Interviewer: The target is a ferric uptake regulation protein from unclassified candidate division KSB1, possibly a single domain of it: MVAQIKKQYLNYLKTNNLKSSKRRDFIFDFILQKKGHFTIDDLYQKLLVIDPDIGIATIYRTIRLLVDCGILTEHTFGEKKGYFELANSHLSHHGHLICIKCGKIIEFDNELIENYQEVLKKKYNFKIQSYKFEVYGICREC

The starting nanobody, numbered sequentially along its chain, is: QVQLQESGGGLVQAGGSLRLSCAASGSVSSTDDRGWYRQAPGKQREFVAISIDDVRYYAGSVKGRFTISRDNAKNTVYLQMNSLEPEDTAVYYCNVERDDDQYWGQGTQVTVSA

The two are predicted to dock like this:
Amino acid sequence: MVAQIKKQYLNYLKTNNLKSSKRRDFIFDFILQKKGHFTIDDLYQKLLVIDPDIGIATIYRTIRLLVDCGILTEHTFGEKKGYFELANSHLSHHGHLICIKCGKIIEFDNELIENYQEVLKKKYNFKIQSYKFEVYGICREC
Amino acid sequence: QVQLQESGGGLVQAGGSLRLSCAASGSVSSTDDRGWYRQAPGKQREFVAISIDDVRYYAGSVKGRFTISRDNAKNTVYLQMNSLEPEDTAVYYCNVERDDDQYWGQGTQVTVSA
């Protein structure tokens, strides 16, 4: 999985005639270790500890590149935007609980939701390409 | 090759406003990314606002209160700071980012009194 993602990254750079960049590669390698969702601000704060000269524009442009090449998926949860996750980690087969007060995101998997898609396919003779399941509410800590 | 001069800092009471300016000179380009960062004593530097092409991106702590703008003809970037709070007290730095290079101003002190 990691090797395939890295091959995808390198192929994208080659196809688009992009020069190598040590900082871009560093940010990419750091993102490969991430689990779940993250924001650019969160990434900046963590990377700043390791590289005090890291710039937010470099991070932003790296994130844009990784979304463009399909390594990252960008999410908007209600009014909260700019959440990213590795595209291959979950293939969009999980739901999200979103706290409308603090923005906490809880991921869950539920076979009943996936099985209901088969019901919808049969009932409406419908080809499903993708789905989102997002529940908005107030978390326990709020 | 890039020189940055901030101005407009000072002392202001909570609830007040300030407008920072940063003039860039030397080998600057309209495609350079422009930004504002800040650092309070004993704290890590944090980004405040950045202008990337047509995108304006803000730290959550200043969103809705601060506005970044740029005048490419004058090679100048601005930060309009409204509804200032004591927690906004810091040295504010102008930044130019181009590929792997960063250029920093000397900083301008902003002090917000209660």
């Amino acid at each position: 999985m990691v090797a395939q993602i890295k091959k995808q990254y390198l192929n994208y750079l080659k196809t688009n005639n992009l020069k190598s960049s040590k900082r871009r590669d560093f940010i990419f390698d750091f993102i490969l270790q991430k689990k779940g969702h993250f924001t650019i601000d969160d990434l900046y704060q963590k990377l700043l500890v390791i590289d005090p000269d890291i710039g937010i524009a470099t991070i932003y442009r790296t994130i844009r590149l990784l979304v463009d090449c399909g390594i990252l998926t960008e999410h908007t949860f209600g009014e909260k935007k700019g959440y990213f996750e590795l595209a291959n980690s979950h293939l969009s087969h999980h739901g999200h609980l979103i706290c409308i007060k603090c923005g906490k995101i809880i991921e869950f998997d539920n076979e009943l939701i996936e099985n209901y898609q088969e019901v919808l396919k049969k009932k409406y003779n419908f080809k499903i390409q993708s789905y989102k399941f997002e529940v908005y509410g107030i978390c326990r800590e709020c | 090759q890039v020189q940055l001069q901030e101005s407009g800092g000072g002392l202001v009471q909570a609830g007040g406003s300030l407008r920072l300016s940063c003039a860039a000179s030397g080998s600057v380009s309209s495609t350079d990314d422009r930004g504002w960062y800040r650092q309070a004593p004993g704290k890590q530097r944090e980004f405040v606002a950045i202008s990337i092409d047509d995108v304006r991106y803000y730290a959550g702590s200043v969103k809705g209160r601060f506005t970044i703008s740029r005048d490419n003809a004058k090679n100048t970037v601005y930060l309009q700071m409204n509804s200032l709070e004591p927690e906004d007290t810091a040295v504010y730095y102008c930044n130019v980012e181009r590929d792997d290079d960063q250029y920093w101003g000397q900083g301008t002190q902003v002090t917000v009194s209660a």

Designer: Every structure and binding outcome here comes from computation rather than measurement.

Interviewer: What happens with threonine in place of Val55, in the binder's CDR2?

Designer: Predicted binding is essentially unchanged. Valine rests against the target's Tyr60, and threonine, similar in size and branching, does the same. The parent sequence keeps valine.

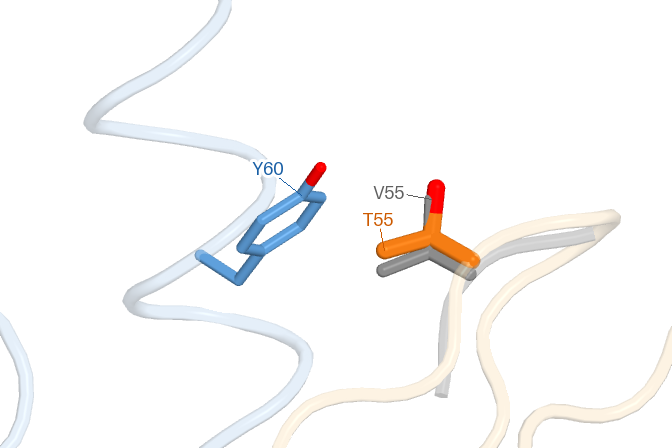
Threonine in place of Val55 beside the target's Tyr60, with the old side chain gray, the new one orange and target residues blue. Throughout, dashed lines are the polar contacts of just the one model drawn; a bond that most other predictions lack is treated as absent in the text.

Interviewer: And serine in place of Thr31, in CDR1?

Designer: There is no real predicted gain or loss. Both residues only graze the target's Arg61, so threonine's extra methyl group probably contributes little. Thr31 stays.

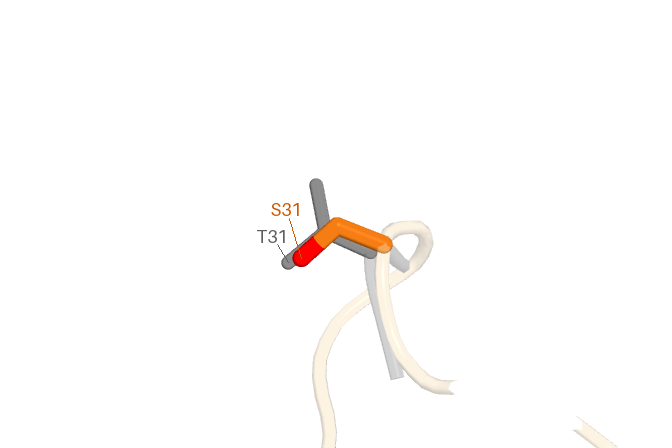
Serine in place of Thr31, with no target residue near enough to be drawn.

Interviewer: What about leucine in place of Glu97, in CDR3?

Designer: Predicted binding is much weaker. Glutamate lies against the target's Gly55 and Ala57, and hydrogen-bonds to the backbone of Ala57 and Thr58 and to the Thr58 side chain. Leucine's side chain cannot accept hydrogen bonds, which may be why this mutant has no reliable docked structure. It is dropped.

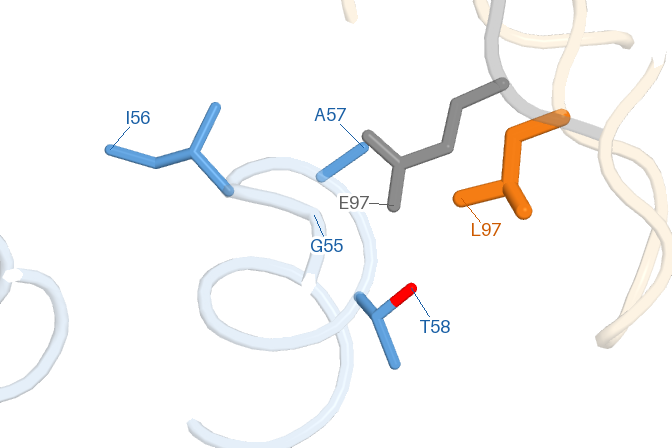
Leucine in place of Glu97, with the target's Gly55, Ile56, Ala57 and Thr58.

Interviewer: Suppose the binder has phenylalanine in place of Tyr57, in CDR2, and tyrosine in place of Glu97?

Designer: That brings a large predicted loss, and neither is kept. The parent's Tyr57 touches the target's Ile40, but the mutant cannot be placed with confidence, so its contacts are unknown. Losing the Glu97 carboxylate is a plausible cause, though the two mutations are not separated here.

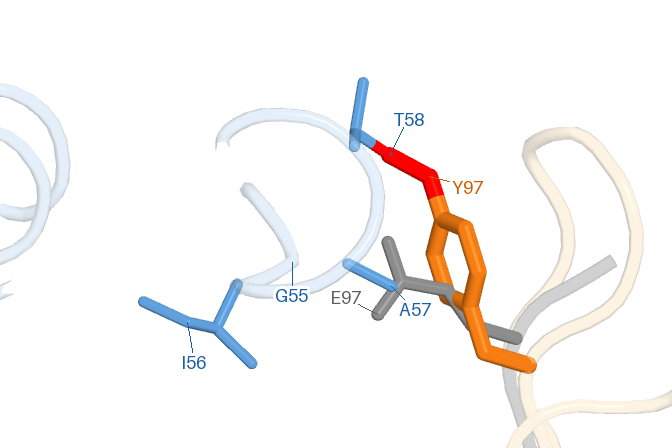
Tyrosine in place of Glu97, with the target's Gly55, Ile56, Ala57 and Thr58.

Interviewer: How does leucine in place of Tyr57 fare?

Designer: The modelled interface improves, and this becomes the parent sequence. Leucine leaves the target's Ile40 and settles against its Tyr60. In the binder's framework, Gln44 gains hydrogen bonds to the target's Gln45, and Arg45 bonds to the target's Tyr44, while the binder's Asp100 loses its bond to Ser21. The smaller hydrophobic side chain may let the whole nanobody sit more snugly.

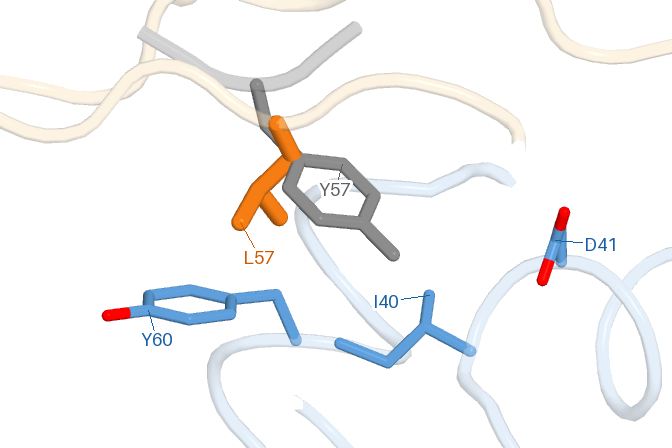
Leucine in place of Tyr57, with the target's Ile40, Asp41 and Tyr60.

Interviewer: What of phenylalanine in place of Asp33, in CDR1, together with phenylalanine in place of Leu57?

Designer: The pair is predicted to destabilize the complex severely, and is discarded. Asp33 touches the target's Ala57 and forms a salt bridge with its Arg61, while Leu57 meets Tyr60. No dependable arrangement emerges for the mutant. Phenylalanine cannot form that salt bridge, but either ring could share the blame.

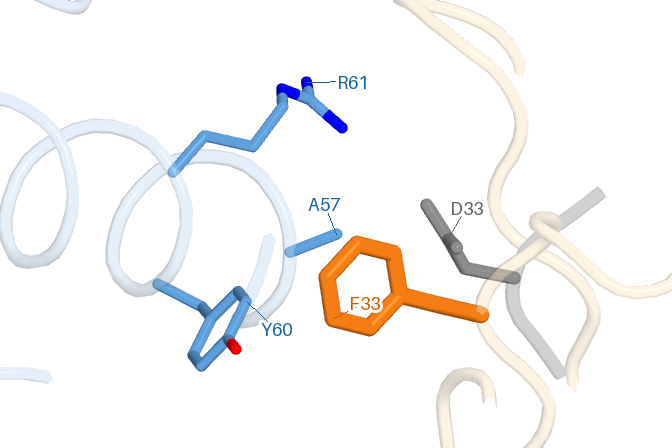
Phenylalanine in place of Asp33, with the target's Ala57, Tyr60 and Arg61.

Interviewer: In CDR3, what about glutamate in place of Asp100 and leucine in place of Gln102?

Designer: Predicted binding is stronger, and both join the parent sequence. Glu100 keeps aspartate's backbone hydrogen bond to the target's Arg23 and, probably through its extra length, also bonds to Ser21 and touches Thr58. Leu102 trades glutamine's hydrogen bonds to the backbone of the target's Asp53 and Ile54 for close contact with Asp53 and Gly55 in that loop. The credit belongs to the pair.

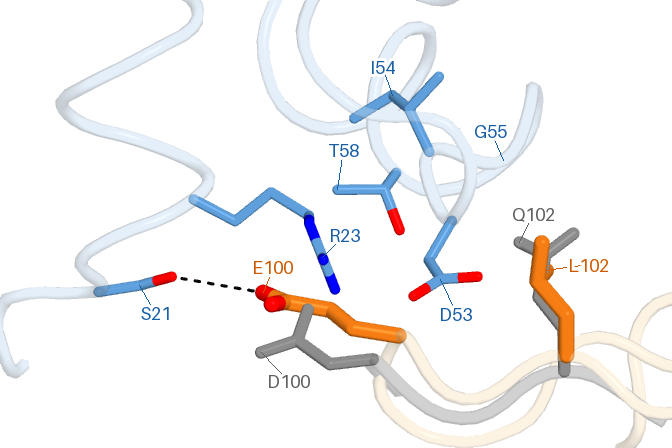
Glutamate in place of Asp100 and leucine in place of Gln102, with the target's Ser21, Arg23, Asp53, Ile54, Gly55 and Thr58.

Interviewer: In CDR2, what comes of arginine in place of Ile50 and leucine in place of Ile52?

Designer: The modelled interface deteriorates sharply, so both isoleucines stay. Ile50 covers the target's Ile56 and Ala57, and Ile52 covers Ala57 and Tyr60, along a hydrophobic helix face. The mutant's position is unresolved. A long, charged arginine seems ill suited to that surface, although leucine's different branching could also matter.

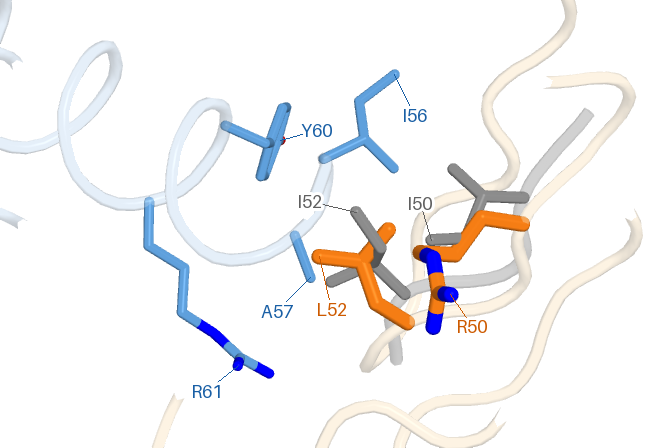
Arginine in place of Ile50 and leucine in place of Ile52, with the target's Ile56, Ala57, Tyr60 and Arg61.

Interviewer: And serine in place of Glu100, with glutamine in place of Leu102?

Designer: Predicted binding is reduced, and the parent sequence stands. Serine keeps the backbone bond to the target's Arg23 and hydrogen-bonds to Thr58, but no longer reaches Ser21. Glutamine regains its bonds to the backbone of Asp53 and Ile54, giving up leucine's fit against the loop. Extra hydrogen bonds evidently do not guarantee a gain.

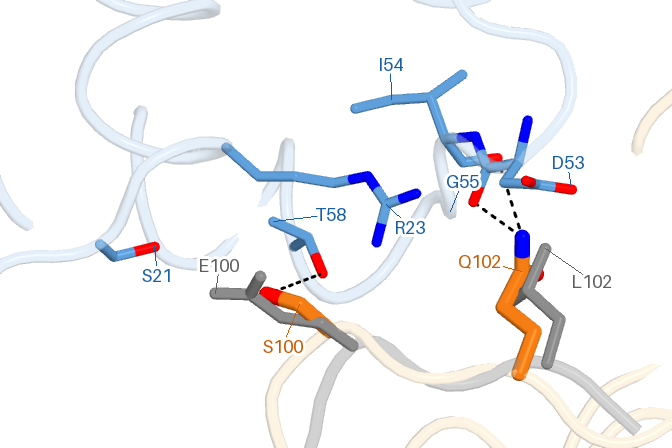
Serine in place of Glu100 and glutamine in place of Leu102, with the target's Ser21, Arg23, Asp53, Ile54, Gly55 and Thr58.

Interviewer: What does glycine in place of Glu97 do?

Designer: It gives a predicted loss, so glutamate stays. In this parent, Glu97 bonds to the backbone of the target's Ile56, Ala57 and Thr58, where a helix begins and exposed amide groups typically welcome a negative charge. Glycine holds no lasting contact, and the binder's Leu102 slips off the target's Asp53. Since leucine at 97 also fares poorly, the carboxylate itself appears to matter.

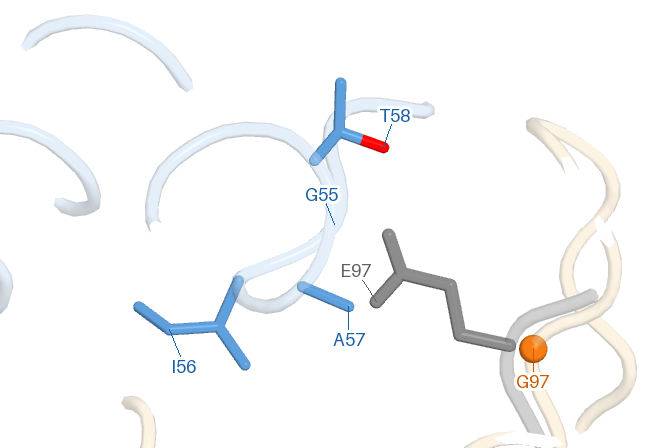
Glycine in place of Glu97, with the target's Gly55, Ile56, Ala57 and Thr58.

Interviewer: How about tyrosine in place of Ile52 and isoleucine in place of Val55?

Designer: Predicted binding is greatly reduced, and neither carries forward. Tyr52 still meets the target's Tyr60 but loses Ala57. Ile55 presses on Tyr60, which valine only brushes in this parent. The binder's Asp53 also loses its salt bridge to the target's Arg61, so the combined bulk may displace CDR2.

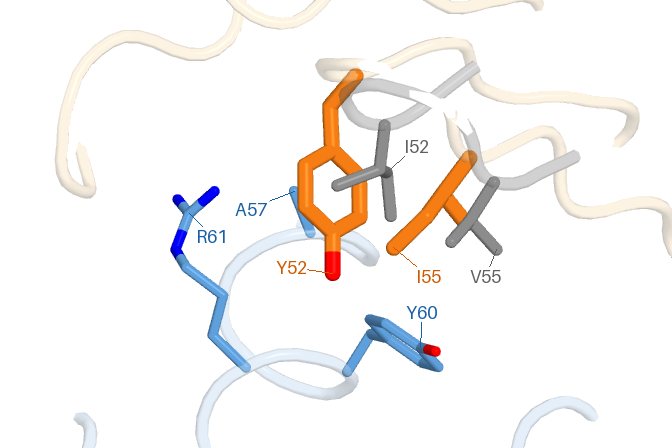
Tyrosine in place of Ile52 and isoleucine in place of Val55, with the target's Ala57, Tyr60 and Arg61.

Interviewer: What if arginine in place of Ile50 comes with serine in place of Glu100?

Designer: The predicted loss is large, and the mutant is set aside. Without a trustworthy docking, there is nothing to compare with Ile50's contacts on the target's Ile56 and Ala57, or Glu100's on Ser21, Arg23 and Thr58. Both mutants carrying Arg50 behave this way, which casts suspicion on it, but it never appears alone.

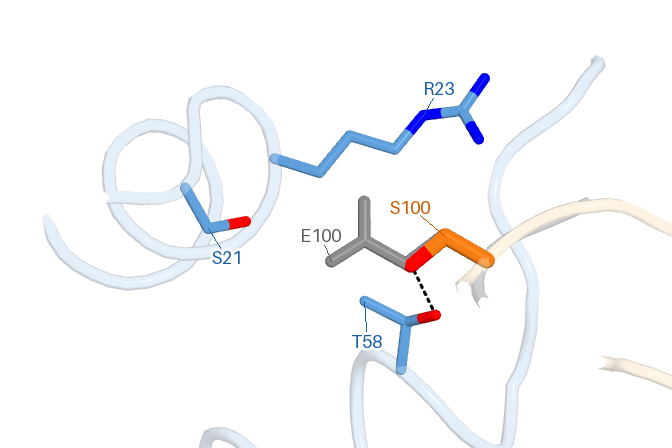
Serine in place of Glu100, with the target's Ser21, Arg23 and Thr58.

Interviewer: And aspartate in place of Leu57, plus phenylalanine in place of Tyr58?

Designer: Predicted binding is weaker, so neither is adopted. Aspartate loses leucine's hold on the target's Tyr60, and Phe58 loses tyrosine's faint touch on Asp41. The binder's Phe47 gains contact with Asp41, but its Ile50 leaves Ala57. A charged group is probably a poor substitute for leucine against an aromatic ring, though its effect is not isolated.

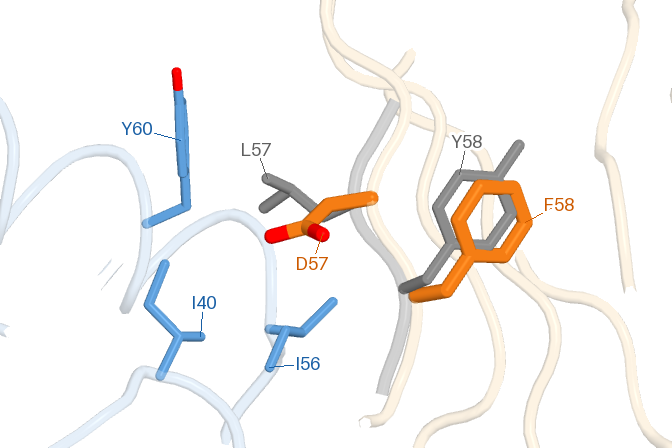
Aspartate in place of Leu57 and phenylalanine in place of Tyr58, with the target's Ile40, Ile56 and Tyr60.

Interviewer: What about phenylalanine in place of Leu57 on its own?

Designer: The modelled interface deteriorates, and leucine stays. The ring reaches both Ile40 and Tyr60 on the target, but the binder's framework Tyr37 loses its contacts with Tyr44 and Ile56, including a hydrogen bond to the Ile56 backbone. The larger residue seems to gain locally while shifting the binder.

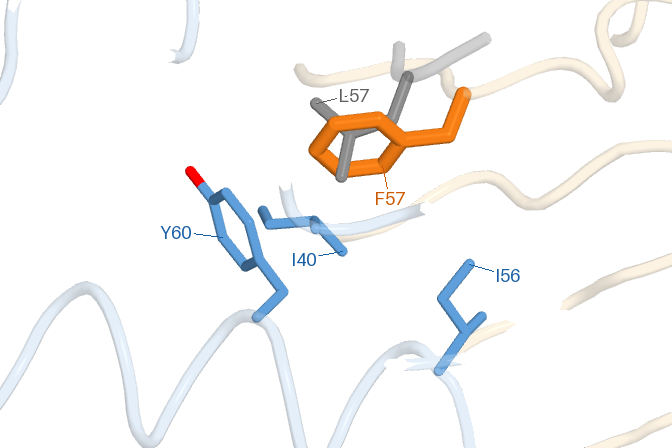
Phenylalanine in place of Leu57, with the target's Ile40, Ile56 and Tyr60.

Interviewer: And tyrosine in place of Leu57, with proline in place of Leu102?

Designer: This is predicted to destabilize the complex and is not retained. Tyr57 leaves the target's Tyr60 to touch Ile56 and hydrogen-bond to Asp41. Pro102 meets the target's Arg23 and Asp53, losing Gly55. The binder's Glu100 and Asp101 gain salt bridges to Arg24 and Arg23 respectively, but its Gln44 and Arg45 lose their bonds to the target's Gln45. Again, new contacts may come at the expense of the framework's fit.

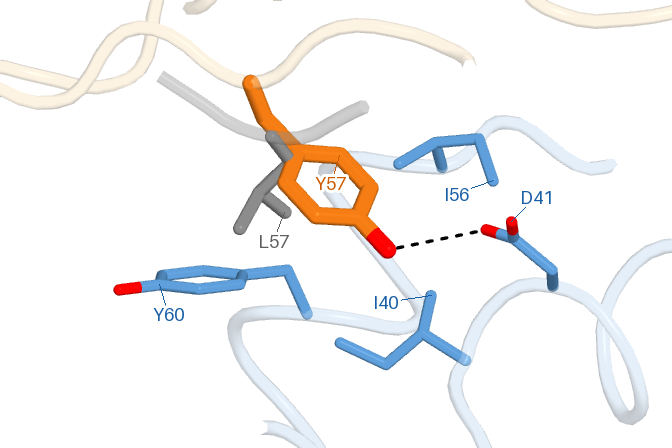
Tyrosine in place of Leu57, with the target's Ile40, Asp41, Ile56 and Tyr60.

Interviewer: Which design comes out best overall?

Designer: The one with leucine in place of Tyr57, glutamate in place of Asp100 and leucine in place of Gln102. Its predicted binding is much stronger than the starting nanobody's, with moderate confidence in the modelled interface. Its sequence is: QVQLQESGGGLVQAGGSLRLSCAASGSVSSTDDRGWYRQAPGKQREFVAISIDDVRLYAGSVKGRFTISRDNAKNTVYLQMNSLEPEDTAVYYCNVERDEDLYWGQGTQVTVSA

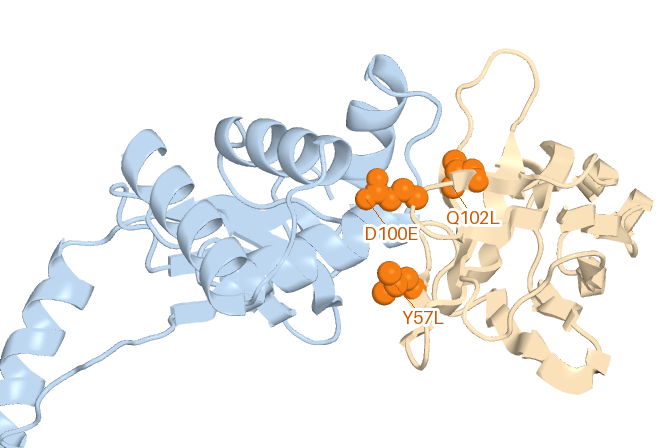
The final complex, with the target pale blue, the binder pale orange and side chains that differ from the start as orange spheres.

Interviewer: What does this target want from a binder?

Designer: The predictions favor acidic residues around a compact hydrophobic patch. The binder's Glu97 caps the helix at the target's Ile56 to Thr58, while its Asp33 and Asp53 pair with Arg61. Aliphatic Ile50, Ile52 and Leu57 cover the target's Ile56, Ala57 and Tyr60. Glu100, reaching the target's Ser21, and Leu102, against the loop at Gly55, are favored together. The framework's Tyr37, Gln44, Arg45 and Phe47 support the interface around the target's Tyr44, Gln45, Leu48 and Ile56.

Conservative changes at binder positions 31 and 55 are tolerated. The predictions argue against removing the carboxylate at 97 or putting a ring at 57 and, less certainly because those mutations come in pairs, against charge at 50 or 57 and aromatic bulk at 33 or 52.